Nanobody substitutions against beta-1,4-mannanase

Target, beta-1,4-mannanase: GPLGSSACPSGATCGSYTVGGLGSRKQQVRNAGGSSLDLAVAMLETERMDTAYPYGDNKSGDAANFGIFKQNWLMLRSACAQFGGQGAGQYDNGAALNSSLGQDVSCLHQSQSHYGLDAWFAGHRNGASGLSSPNTADIAAYKAAVYWIKAQLDADSANLGNDTRFWVQVPAI

Starting nanobody (VHH): EVQLVESGGGLVQAGESLRLSCAASGSTSNILIMGWYRQPPGKQREGVAAIGADDSPSYAESVKGRFAISKANAKNTVYLQMNSLRPEDTAVYYCKVGTLRTAYWGQGTQVTVSS

Predicted starting complex, target first:
């Protein structure tokens, strides 16, 4: 928003710092079809927009996360055509997103289309419980953090290609 | 609103090919993703293929190497080239297109593959 380029989201701390190589990675994500919204999600979820975090984000089944956006398996198998019809126990198949940015971005867009963006944020943040109860303070804070980062990227086109990482401290759940 | 018109289904012999088309019209400037799903007789609808804004295709494992998804950007049309068809590919095939807000589904087109 108009106040978001310098002011943090309400009740949160935020800032920026330099991450070597991040500009090149931002460009790779954009070349795969990623928007400034998509960059903001990836930037909030990981420092380097990579999948160096522990396999599945130390989760299994429907809770397992894959790709640079940390997409959970429940939503992937529900919304992404290449995984459509698979069960919770087949979550290892989501690891395909760890090695293909194109598939990763494609599944993200399919998921957002499938759920609608607001429900997508709820499920992305809190899984099945977020999809059932989408209007919690935690989901609102997560969404505000993503939009704050998006606002930084949109306010100055240099941020789409430089090594600057924007962060927001979102309370852990 | 987006309207979808599917075509190209029919009855074919195993080993033959078909090409499905889905033309999108209406408010198409916000379409981010286009794809195909199918519902085999007596089974749940399953994903087949999708193609994103960057033309990156993805496929269900059961069709990889035999099916190819493509789109004509100027015509808002997505295609599914189905080669080496098998009886288990028999299904109603549905086009799906999506924006950030919602997805739209076609009415479906029947593909029947006889041995």

The site is a mostly helical, largely polar surface. Binder CDR3 runs along target residues 112 to 117, CDR1 meets Q110, CDR2 reaches A32, Q82 and Q110, and the framework lies against A79 and A81. Positions are numbered sequentially along each chain, not by an antibody scheme.

All structures and binding changes here come from a model's predictions, not from measurements. Each variant is compared with the template, the best design up to that point.

Variant 1. The binder changes from I to L at position 33 (CDR1) and G to D at 98 (CDR3). I33 packs against target Q110, and G98 grazes target S113. Predicted affinity falls sharply, and the model cannot place the binder reliably. The reshaped side chain or the added charge could be responsible.

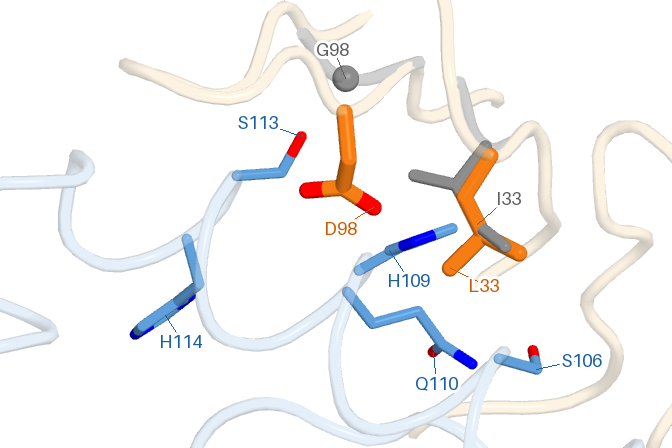
Binder I to L at 33 and G to D at 98 near target Q110 and S113, with old side chains gray, new ones orange and target residues blue. The close-ups each come from a single predicted structure, whose polar contacts are dashed; a bond that most other predictions lack is treated as absent in the text.

Variant 2. Two CDR2 substitutions come together, D to G at position 54 and S to H at 58. D54 rests on target A32, and S58 on target Q82. The result is a large fall in predicted affinity, with no dependable pose. Glycine may loosen the loop, or histidine may be too bulky.

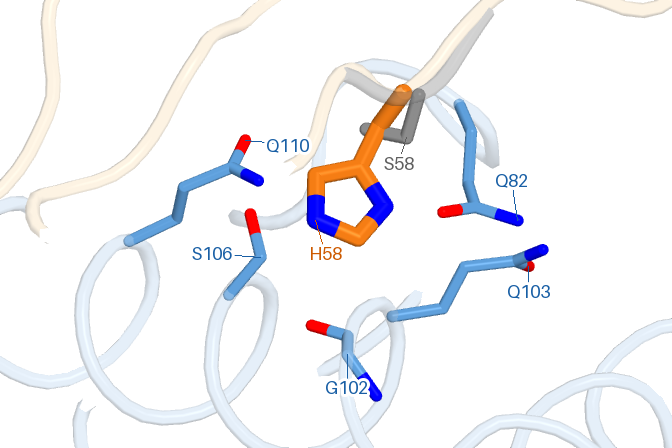
Binder S to H at 58, with target Q82, G102 and Q103.

Variant 3. This pairs D to T at position 54 with R to L at 101 in CDR3. D54 contacts target A32, while R101 only brushes target G116 and L117. Predicted affinity falls steeply, and the docking is uncertain. Both substitutions remove a charge, but their effects cannot be separated.

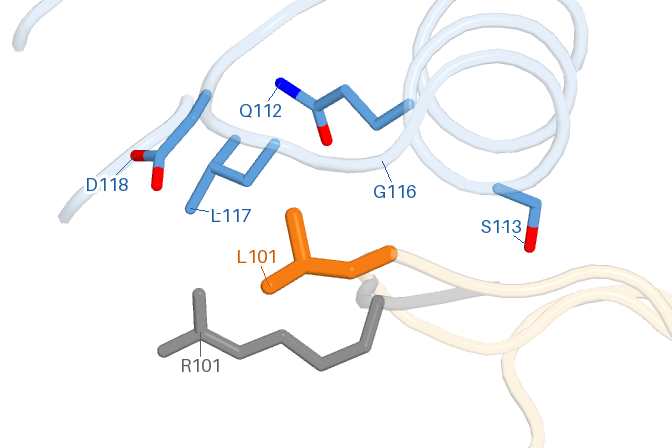
Binder R to L at 101, with target G116, L117 and D118.

Variant 4. The substitution is A to L at position 103, whose backbone hydrogen-bonds to the backbone of target S113. Modelled affinity falls a long way, and no convincing complex forms. Leucine may be too large where the two chains run so close.

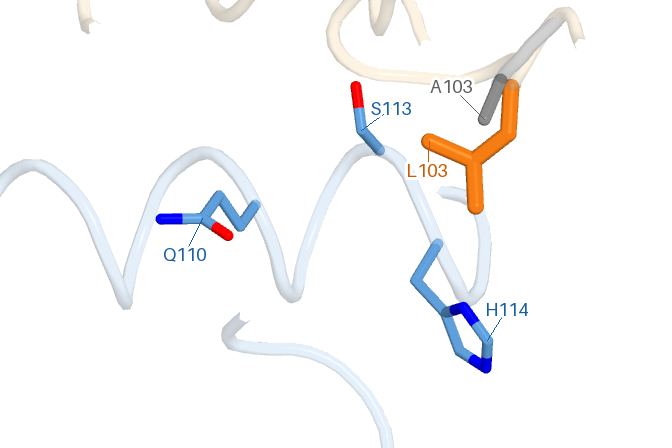
Binder A to L at 103, with target Q110, S113 and H114.

Variant 5. The same alanine, backbone-bonded to target S113, changes from A to P at position 103. Predicted affinity falls far, leaving no trustworthy pose. Proline has no backbone NH and restricts the chain, which may upset the way this particular template holds S113.

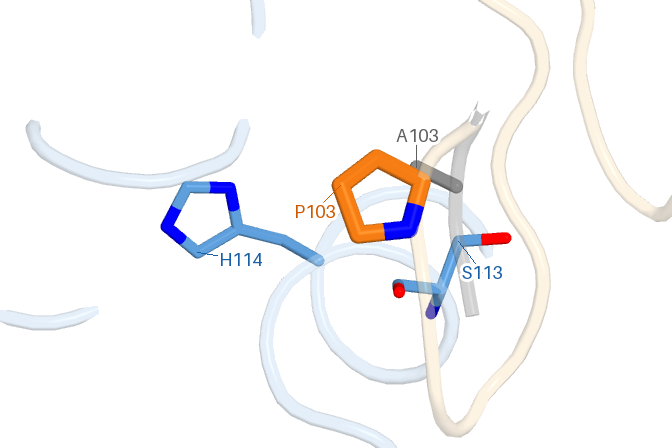
Binder A to P at 103, with target S113 and H114.

Variant 6. CDR3 takes L to V at position 100. L100 packs against target Q112 and shares a backbone hydrogen bond with target L117. A large fall in predicted affinity follows, and the binder's placement is unclear. The shorter valine probably lacks the reach to keep that packing.

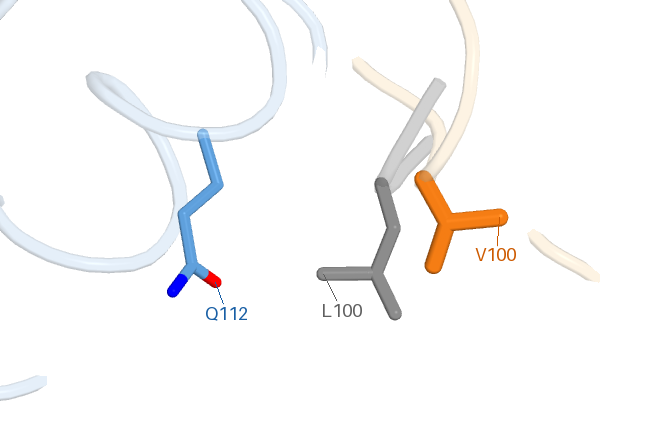
Binder L to V at 100, with target Q112.

Variant 7. The substitutions are G to A at position 98 and R to S at 101. G98 lightly touches target S113, and R101 skims target G116 and L117. Predicted affinity falls heavily, without a reliable pose. Such faint contacts do not explain it, though the loop shape may depend on glycine.

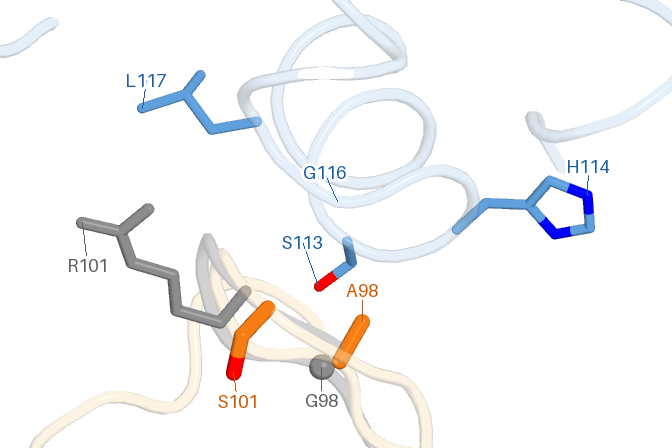
Binder G to A at 98 and R to S at 101, with target S113, H114, G116 and L117.

Variant 8. Here the change is T to P at position 102, which makes only glancing contact with target S113. Predicted affinity falls sharply, and the model finds no convincing arrangement. Proline may bend CDR3 away from the target.

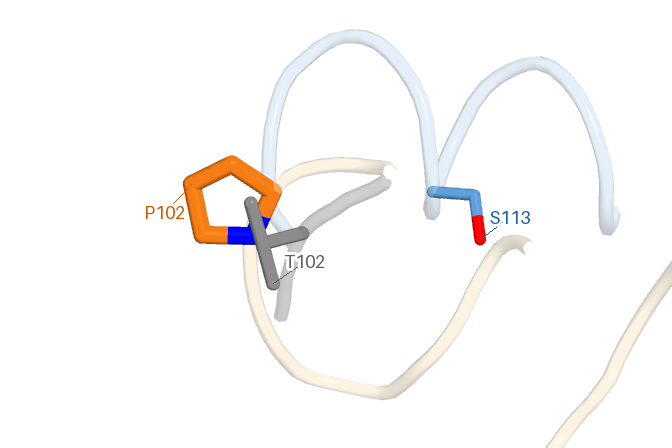
Binder T to P at 102, with target S113.

Variant 9. I to L at position 33 is combined with T to K at 102. I33 lies against target Q110, and T102 grazes target S113. Computed affinity falls far, and the pose is unresolved. The leucine shared with variant 1 is a suspect, though neither variant isolates it.

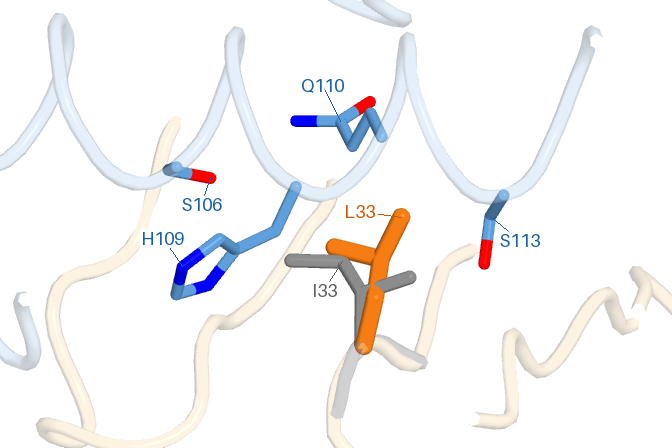
Binder I to L at 33, with target S106, H109 and Q110.

Variant 10. CDR3 changes from T to L at position 99, whose backbone hydrogen-bonds to target S113. Predicted affinity falls, less steeply than before, and the docking is doubtful. Leucine keeps the same backbone atoms, so threonine may help by shaping the loop.

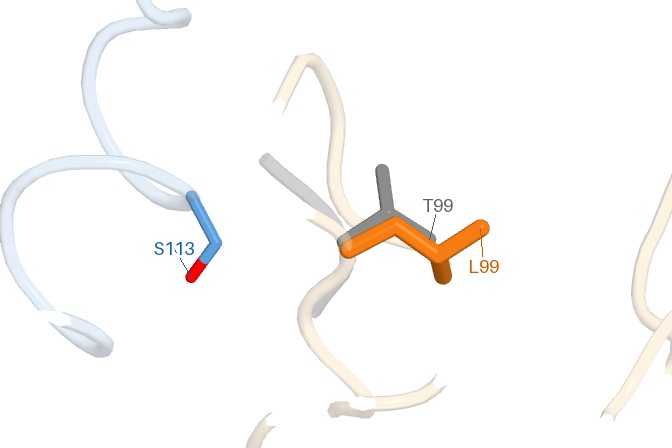
Binder T to L at 99, with target S113.

Variant 11. The substitution is I to K at position 33, the residue packed against target Q110. There is a large fall in predicted affinity and no credible pose. A long, charged side chain probably fits poorly against this helix.

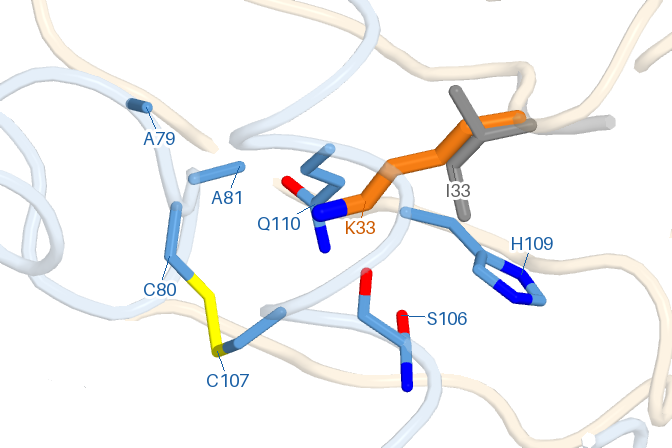
Binder I to K at 33, with target S106, H109 and Q110.

Variant 12. CDR2 takes D to I at position 54, beside target A32. Predicted affinity falls steeply, and the complex is poorly defined. With variants 2 and 3, this suggests that aspartate's charge or its effect on the loop matters more than extra hydrophobic surface.

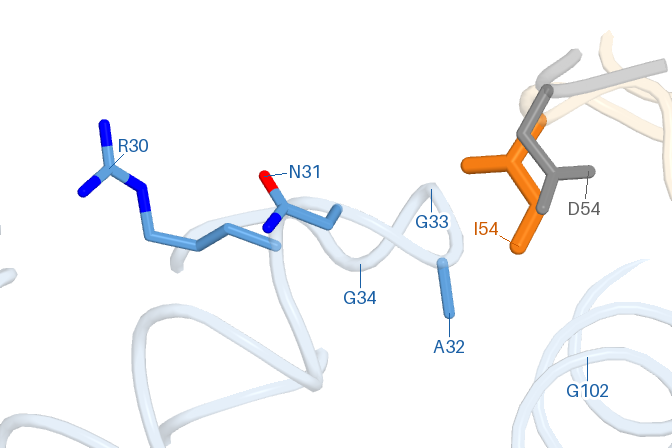
Binder D to I at 54, with target N31, A32 and G33.

Variant 13. The change is L to Y at position 100, where leucine packs on target Q112 and is backbone-bonded to target L117. Predicted affinity rises greatly, and this variant becomes the template. Y100 keeps both contacts, adds packing against target L37 and L117, and hydrogen-bonds to target S35 and D38. Binder L32 and I33 gain contact with target H109, while binder A50 leaves target Q110. The ring probably fills space that leucine cannot, carrying its hydroxyl to polar partners beyond.

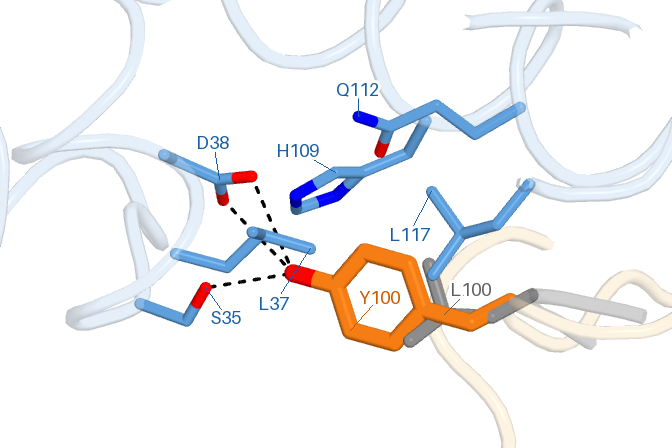
Binder L to Y at 100, with target S35, L37, D38, Q112 and L117.

Variant 14. On the Y100 template, CDR2 changes from G to L at position 52, which has no consistent target contact. Predicted affinity falls sharply, and no reliable pose remains. Lost contacts cannot explain this, but leucine may crowd the interface or distort the loop.

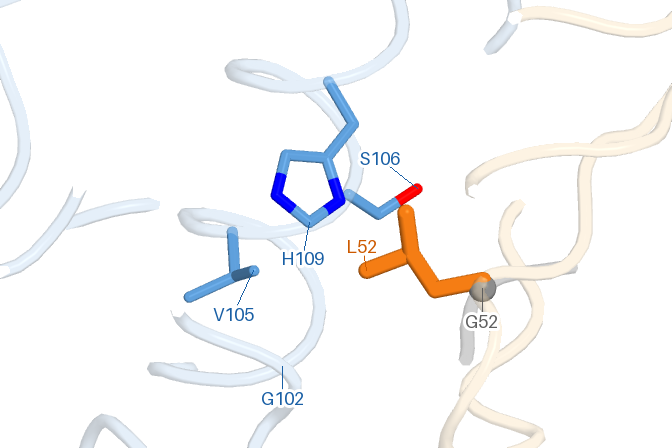
Binder G to L at 52, with target G102, V105, S106 and H109.

Variant 15. The substitution is I to V at position 33, which now packs against target S106, H109 and Q110. Predicted affinity rises, and V33 joins Y100 in the template. Valine keeps H109 and Q110 but gives up S106. It retains isoleucine's branching next to the backbone, unlike leucine or lysine, and its smaller size may let CDR1 sit more comfortably.

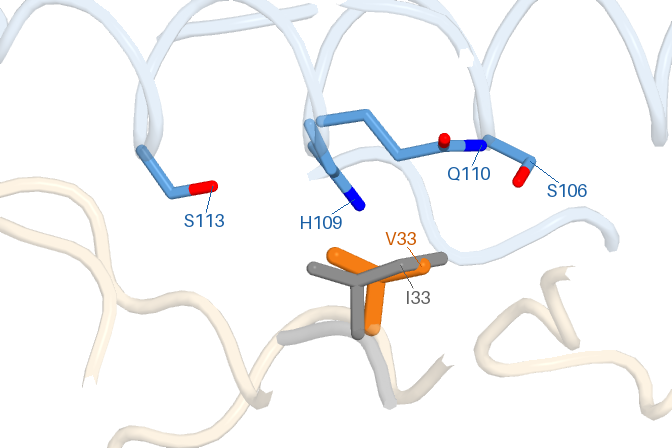
Binder I to V at 33, with target S106, H109 and Q110.

Variant 16. CDR3 takes R to E at position 101 and A to P at 103. R101 grazes target G116, while A103 packs on target S113 and bonds to its backbone. Predicted affinity rises, and both substitutions enter the template. E101 brushes target S113 and G116, and P103 brushes target S113 and H114. The backbone bonds from binder 103 to S113 and from Y100 to target L117 disappear, but the backbones of binder T99 and T102 now bond to S113. The loop seems to settle differently. Neither substitution can be credited alone, and the contrast with variant 5 suggests that proline's effect depends on the surrounding sequence.

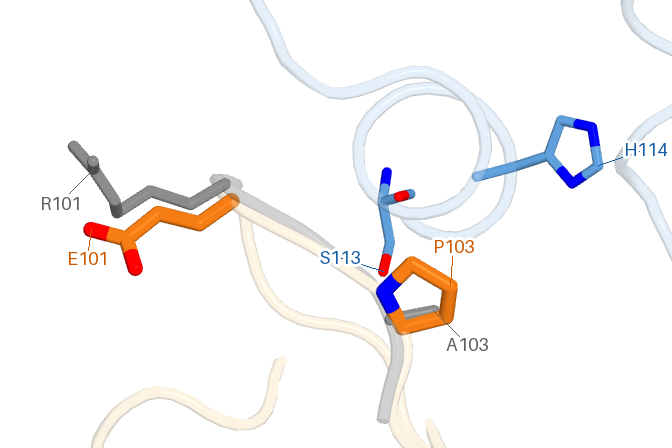
Binder R to E at 101 and A to P at 103, with target S113 and H114.

Variant 17. The change is T to K at position 102, now hydrogen-bonded through its backbone to target S113. Predicted affinity holds about level, and the template keeps threonine. K102 makes the same bond, so the backbone probably matters more here than the side chain.

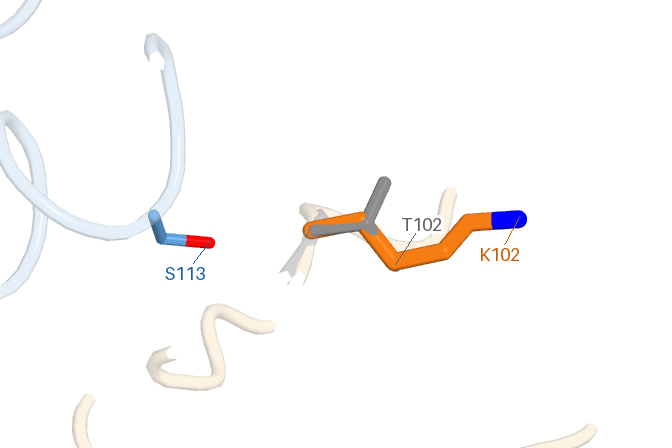
Binder T to K at 102, with target S113.

Variant 18. CDR2 changes from A to S at position 53, which lightly touches target A32 and G33. Predicted affinity falls far. Serine makes the same faint contacts, so they do not explain the loss. Its hydroxyl may lack a partner.

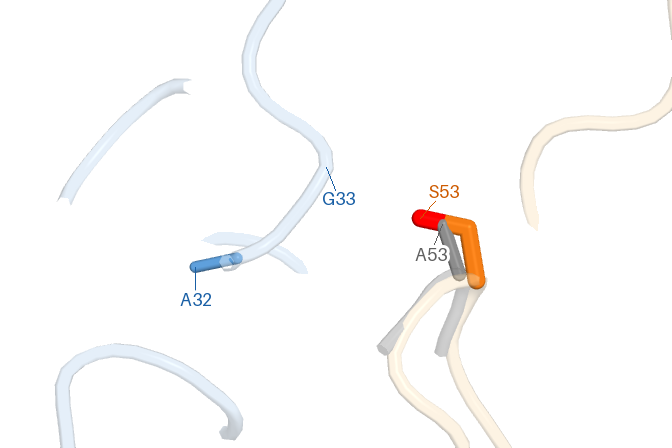
Binder A to S at 53, with target A32 and G33.

The best design is variant 16, carrying V33, Y100, E101 and P103. Its modelled interface is confident, and its predicted affinity is far above that of the starting nanobody.

Final nanobody: EVQLVESGGGLVQAGESLRLSCAASGSTSNILVMGWYRQPPGKQREGVAAIGADDSPSYAESVKGRFAISKANAKNTVYLQMNSLRPEDTAVYYCKVGTYETPYWGQGTQVTVSS

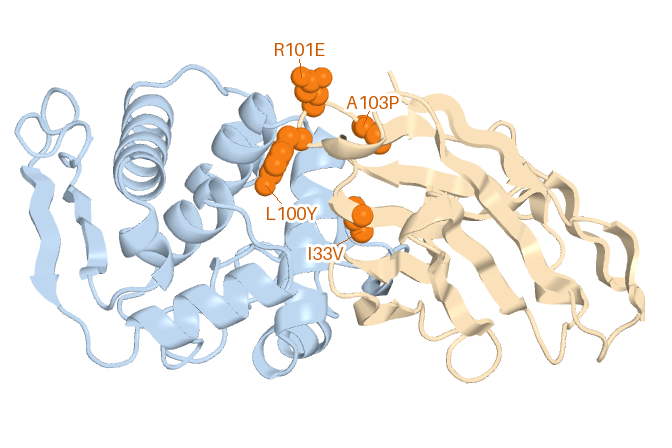
The final complex, with the target pale blue, the binder pale orange and the substituted side chains as orange spheres.

Against this target, the predictions most clearly favor tyrosine at binder position 100, a large ring with a polar tip that packs against target L37, Q112 and L117 and bonds to S35 and D38. They favor a compact, branched valine at binder 33 against target H109 and Q110, and a CDR3 shape that presents the backbones of binder 99 and 102 to target S113. Threonine suits binder 99, threonine or lysine suits 102, and E101 with P103 is supported only as a pair.

The rest of the modelled interface comes from unchanged residues. Binder L32 meets target H109, and framework Y37 bonds to the target A79 backbone and packs on A81. In CDR2, D54 rests on target A32, S56 on target G102, and S58 on target Q82 and Q103, with a hydrogen bond to Q82.

The predictions favor leaving CDR2 as it is, since every variant altering it fares much worse. They also argue against valine at binder 100, lysine at 33, leucine at 99 or 103, and proline at 102. Leucine at 33 and replacements for G98 look unfavorable too, but appear only alongside other substitutions.